Designing a minibinder against a Nocardioides YciI family protein

This site on a YciI family protein from an unclassified Nocardioides poses a mixed chemical problem. A helical stretch presents acidic, basic and amide side chains among small nonpolar ones, while neighboring strands add aromatic rings and a glutamate. A binder has to cover the nonpolar surface while accommodating the charges around it.

Target sequence: MSRYMVLIPGDEAAWAETDQAEKERVYQAHTDFAKLLADRGHTFVTGAELAPSREGRVVSGDLDAVTVTDGPYAESAEQLSGFYVIDTEDVDDLCRCVGRLTGTGGRIEVRECRGGGM

Starting minibinder, 79 residues: GFDLIVAEGPSESVRGLIIMRIGRRRYFVDIKKDGEWHEMVLEDPSEESYEELREELIEAIGDEEEAERVLEKVKELLR

All structures and effects on binding here come from a structure prediction model, so they are plausible estimates and not measurements. Each candidate is made from the best design so far, called the parent, and is compared with it. Replacements always refer to the binder.

1. D30H replaces an aspartate on binder strand 3 that lies against target K35 and forms a salt bridge with it. The replacement is predicted to be damaging. The model cannot place this candidate reliably on the target, possibly because a mostly neutral histidine is a poor substitute for a carboxylate beside lysine.

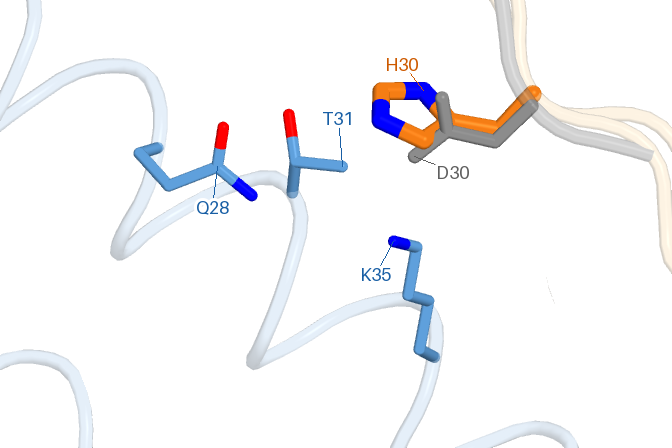
D30H near target Q28, T31 and K35, with the old side chain in gray, the new one in orange and target residues in blue. Each close-up shows one of several predicted models, with close polar atoms joined by dashes; a bond that most other predictions lack is treated as absent in the text.

2. D3R/L4I/F28L changes three sites. Binder D3, in the N-terminal loop, sits near the like charge of target E49; L4, on strand 1, contacts target A34, F44 and Y84; and F28, on strand 3, rests on target Q28. Predicted binding is much stronger, and this candidate becomes the parent. R3 forms a salt bridge with target E49 and a hydrogen bond with Y27, lying against both. I4 keeps only target F44, while L28 spans target Q28 and T31. Turning repulsion into attraction is a likely contributor, although the three replacements cannot be credited separately here.

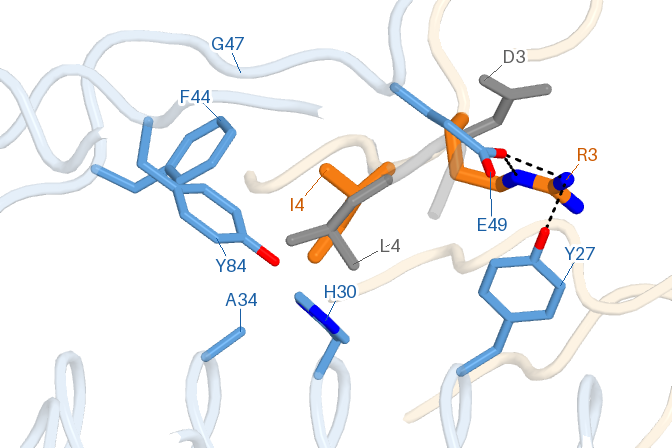
L4I and D3R with target residues including Y27, F44, E49 and Y84.

3. G23A adds a methyl group on strand 2, where the glycine only grazes target Q20. The modelled interface deteriorates. A23 brushes target Q20 and E24, while binder F2 takes up packing against target Y27 and E49 that R3 loses, along with its hydrogen bond. Glycine may allow a backbone shape that seats the binder better.

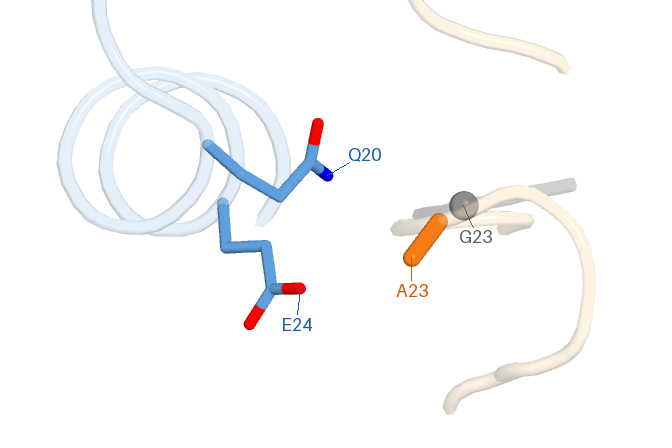
G23A beside target Q20 and E24.

4. D30V puts a branched, nonpolar side chain in place of the aspartate paired with target K35. By the model, this candidate is less likely to bind. V30 makes only marginal contact with target T31 and K35, and binder R3 loses its hold on target Y27. Valine and histidine both lack the negative charge, which suggests that the salt bridge matters.

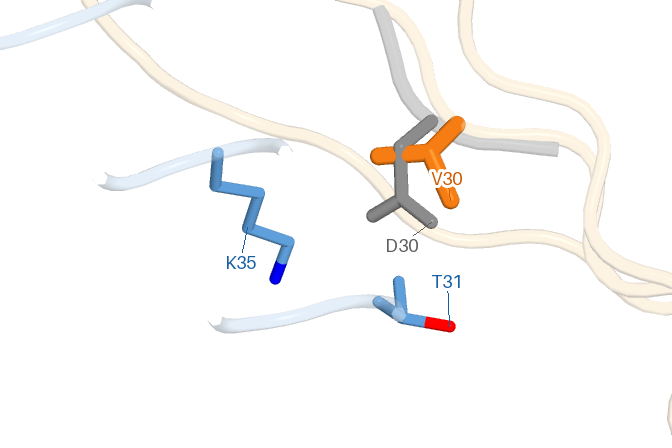
D30V beside target T31 and K35.

5. L28M exchanges the strand 3 leucine lying across target Q28 and T31 for a longer, unbranched side chain. It is expected to reduce affinity sharply. M28 scarcely reaches either residue, and binder R3 no longer engages target Y27. Leucine's compact branching probably fits this patch better than flexible methionine does, even though both are nonpolar.

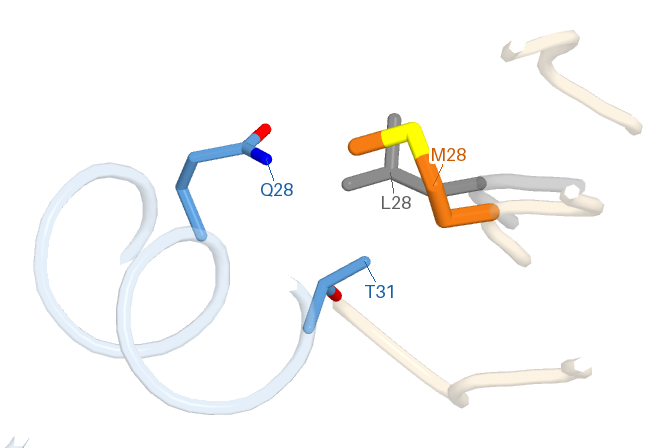
L28M beside target Q28 and T31.

6. A7V enlarges a strand 1 residue that has no consistent contact with the target. The modelled interface improves, and the replacement is carried forward in a new parent. V7 also stays clear of the target, but binder I4 now reaches target Y84. Valine favors β-strands and may steady this one, though the contacts offer no direct explanation.

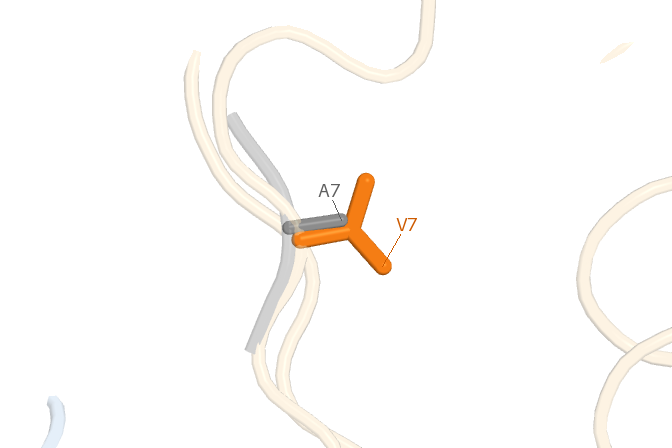
A7V, with no target residue near enough to be drawn.

7. K32F substitutes an aromatic ring for the strand 3 lysine that forms a salt bridge with target D39. Predicted binding is much weaker, and no dependable bound arrangement emerges. Phenylalanine cannot pair with the carboxylate, so the lost charge pair is a plausible cause.

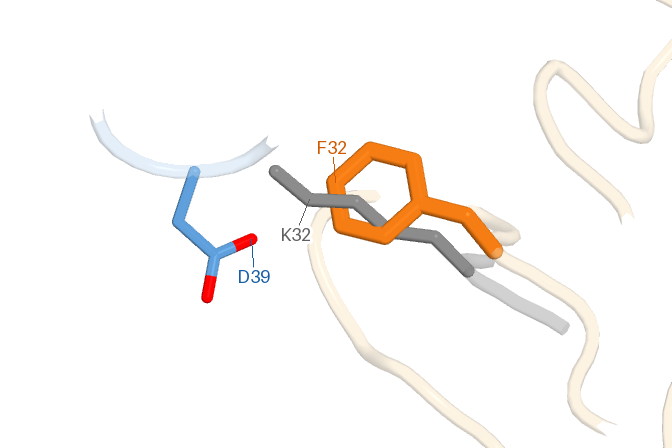
K32F beside target D39.

8. R3H/I22L/K32E alters the arginine that engages target Y27 and E49, the lysine paired with target D39, and I22 on strand 2, which contacts target E24 and Y27 and makes a backbone hydrogen bond to Q20. The combination is predicted to be very damaging. H3 has no lasting contact, L22 keeps target Q20 and E24 but loses Y27, and E32 faces the like charge of target D39. Losing two salt bridges and adding a repulsion probably accounts for much of this.

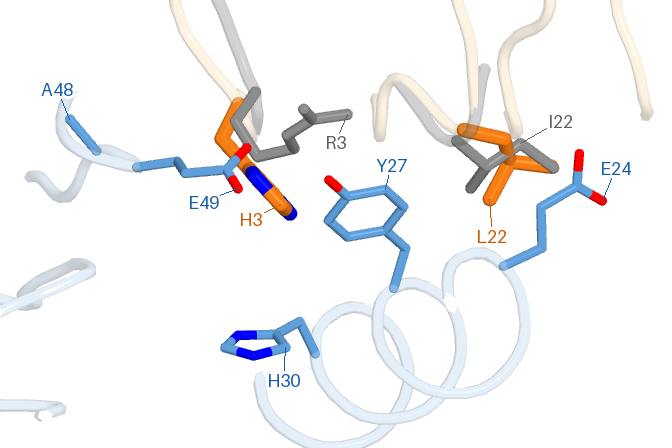
I22L and R3H with target E24, Y27, H30, A48 and E49.

9. E39N shortens and neutralizes a strand 4 glutamate that hydrogen-bonds to target Q28 and forms a salt bridge with K35, while lying near the target's acidic D32. The modelled interface deteriorates markedly. N39 offers only a hydrogen bond to target K35. The glutamate's favorable interactions apparently outweigh any repulsion from the neighboring acid.

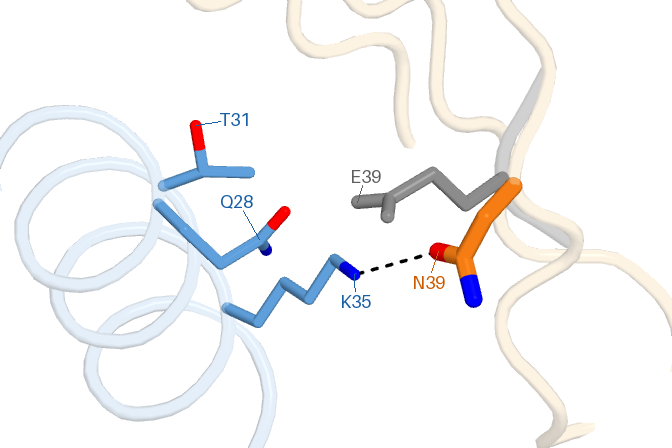
E39N near target Q28, T31 and K35.

10. I18V/D30S/W37Y changes three binder residues that lie against target K35. I18, on strand 2, also contacts target A34; D30 supplies a salt bridge; and W37, on strand 4, covers target A38 and hydrogen-bonds to D39. The model rates this candidate far less likely to bind and finds no convincing placement for it. All three side chains shrink and one loses its charge, which may dismantle the cradle around the target lysine.

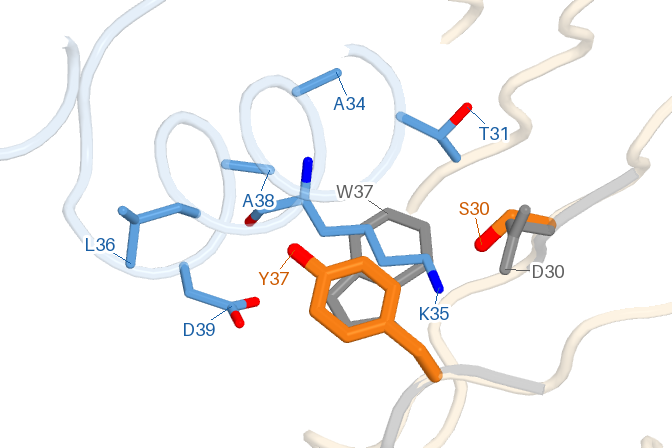
W37Y and D30S, laid onto the parent's pose, with target residues including A34, K35, A38 and D39.

11. I4W/V6Y/L28Y introduces three aromatic side chains. In the parent, I4 contacts target F44 and Y84, its strand 1 neighbor V6 contacts target F44, and L28 covers target Q28 and T31. A large reduction in affinity is expected. W4 adds target A34 and L37, Y6 moves to target A38, and Y28 gains a hydrogen bond to target Q28. However, the binder shifts: M20 leaves target Y27, and I22 loses target Q20 and E24. The added bulk seems to buy local contacts at the expense of strand 2.

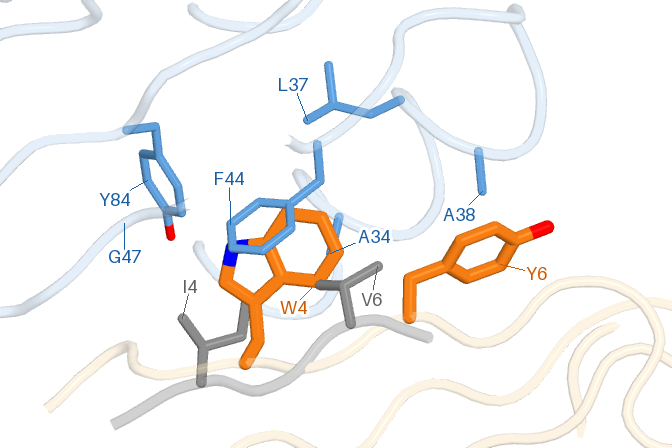
I4W and V6Y with target residues including A34, L37, A38, F44 and Y84.

12. R3G/I4F/M20E removes the side chain that engages target Y27 and E49, enlarges the one on target F44 and Y84, and charges a strand 2 position that rests on target Y27, H30 and T31. Predicted binding weakens greatly. Neither G3 nor F4 holds a steady contact, and E20 retains only target Y27. The missing salt bridge, a poorly fitting ring and the cost of burying a carboxylate could all contribute.

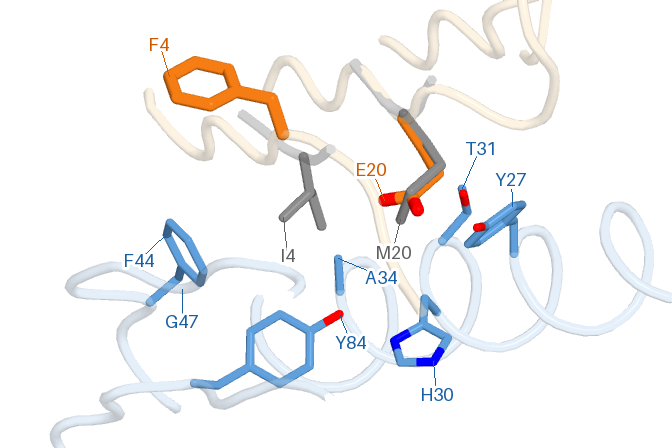
M20E and I4F with target residues including Y27, H30, T31, F44 and Y84.

13. R3L/R26N/E39L neutralizes three binder residues: R3, paired with target E49; R26 on strand 3, paired with target E24; and E39, paired with target K35. This is predicted to be severely damaging. The bound position becomes uncertain, presumably because salt bridges spread across the site are removed together.

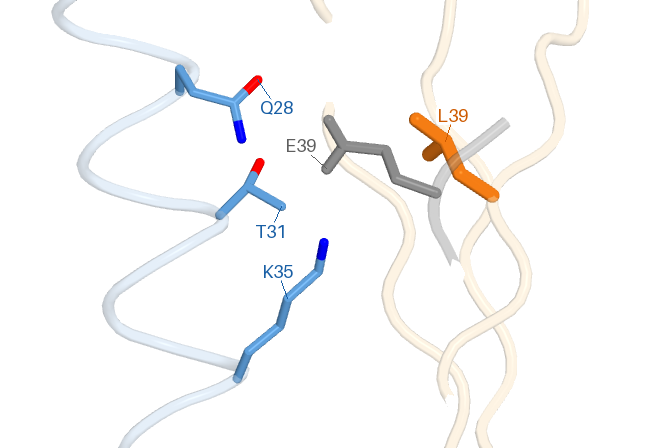
E39L near target Q28, T31 and K35.

14. V6A trims the strand 1 valine that sits against target F44. The candidate is much less likely to bind, by the model. A6 still touches that ring, but binder I22 loses target E24 and binder L28 loses target Q28. The local contacts do not explain so large an effect; valine's bulk or strand preference may help position the sheet.

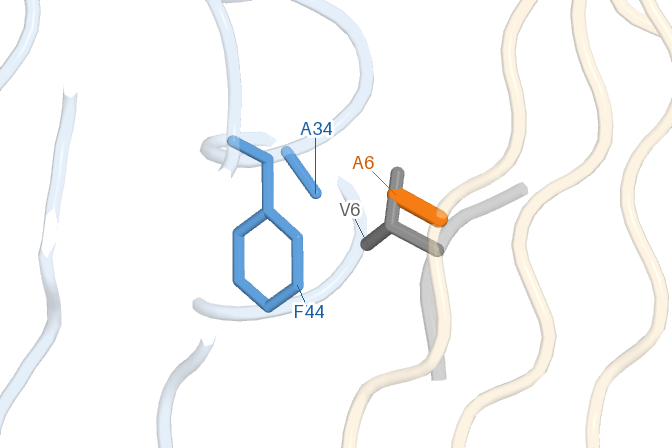
V6A beside target A34 and F44.

15. E39A cuts the glutamate that engages target Q28 and K35 back to a methyl group. The modelled interface deteriorates substantially. A39 makes no sustained contact, and binder L28 also slips off target Q28. As with asparagine, the result points to a need for glutamate's reach, its charge or both.

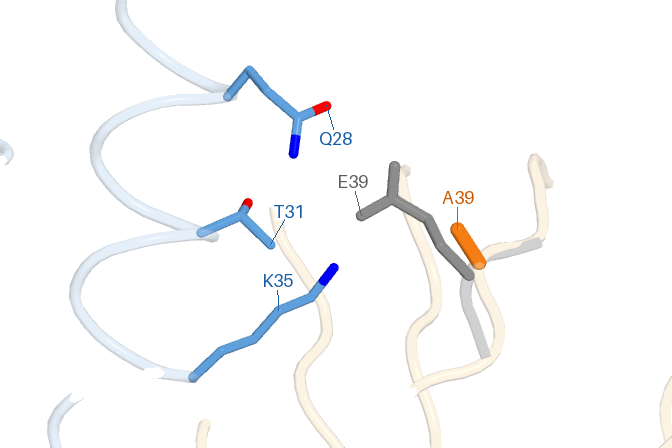
E39A near target Q28, T31 and K35.

16. R21E/R26A/E39H reverses the charge of a strand 2 arginine that just grazes target Y27, and replaces salt-bridge partners of target E24 and K35. It is expected to reduce affinity greatly. E21 and A26 have no stable target contacts, and H39 only skims target Q28. The outcome fits the other replacements of binder E39, so it says little about the two arginines individually.

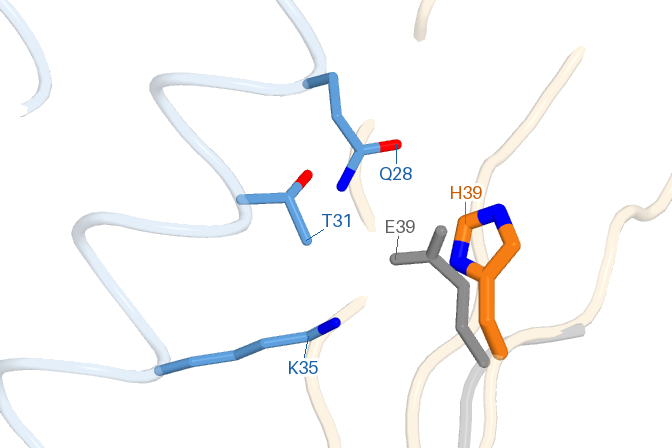
E39H near target Q28, T31 and K35.

17. I4R/M20F/G23S changes the isoleucine on target F44 and Y84, the methionine on target Y27, H30 and T31, and the glycine at the fringe of target Q20 and E24. Predicted binding is far weaker, and the model settles on no trustworthy pose. A charge in the aromatic patch, a rigid ring against the helix and the loss of glycine's flexibility are all possible causes.

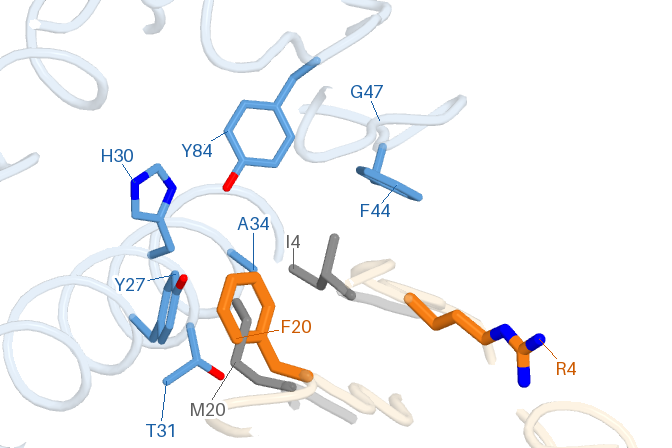
M20F and I4R with target residues including Y27, H30, T31, F44 and Y84.

18. R3S places a small polar side chain where arginine hydrogen-bonds to target Y27 and pairs with E49. The replacement is predicted to be damaging. S3 makes only glancing contact with target E49. Because it changes alone, it supports the inference that arginine's length and charge contribute at this position.

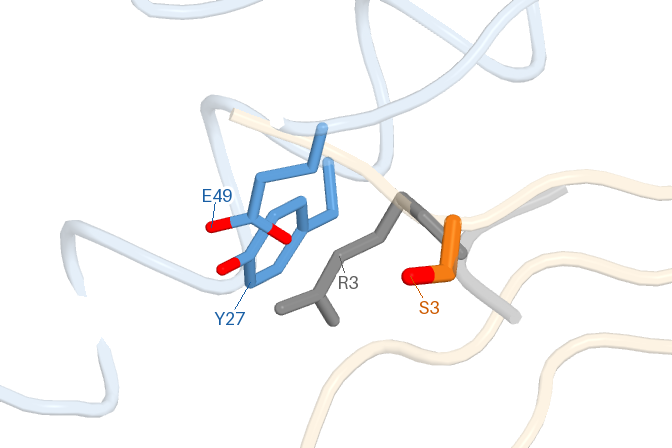
R3S beside target Y27 and E49.

The best design overall is candidate 6, which carries D3R/L4I/A7V/F28L. Its interface is modelled with confidence, and its predicted binding is much stronger than that of the starting design.

Final sequence: GFRIIVVEGPSESVRGLIIMRIGRRRYLVDIKKDGEWHEMVLEDPSEESYEELREELIEAIGDEEEAERVLEKVKELLR

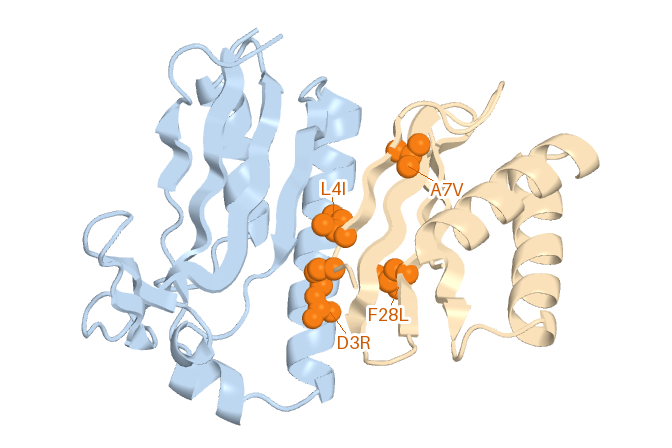
The whole final complex, with the target in pale blue, the binder in pale orange and side chains that differ from the start as orange spheres.

The predictions favor a binder that answers the target's charges with opposite ones: R3 for target E49, K32 for target D39, and both D30 and E39 for target K35. Single replacements support each of these, most strongly at binder positions 32 and 39. Binder R26 pairs with target E24, but is changed only in combination.

Between the charges, the predictions favor medium-sized aliphatic side chains: I4 and V6 at the aromatic patch of target F44 and Y84, and L28 across target Q28 and T31, with V7 apparently helping indirectly. Binder I18, M20, I22 and W37 complete the cover of the helix, though their separate contributions are not isolated, and glycine is preferred to alanine at binder position 23. By the model, the things to avoid are neutralizing or reversing paired charges, trimming V6, exchanging L28 for methionine, and loading the aliphatic positions with rings or charges.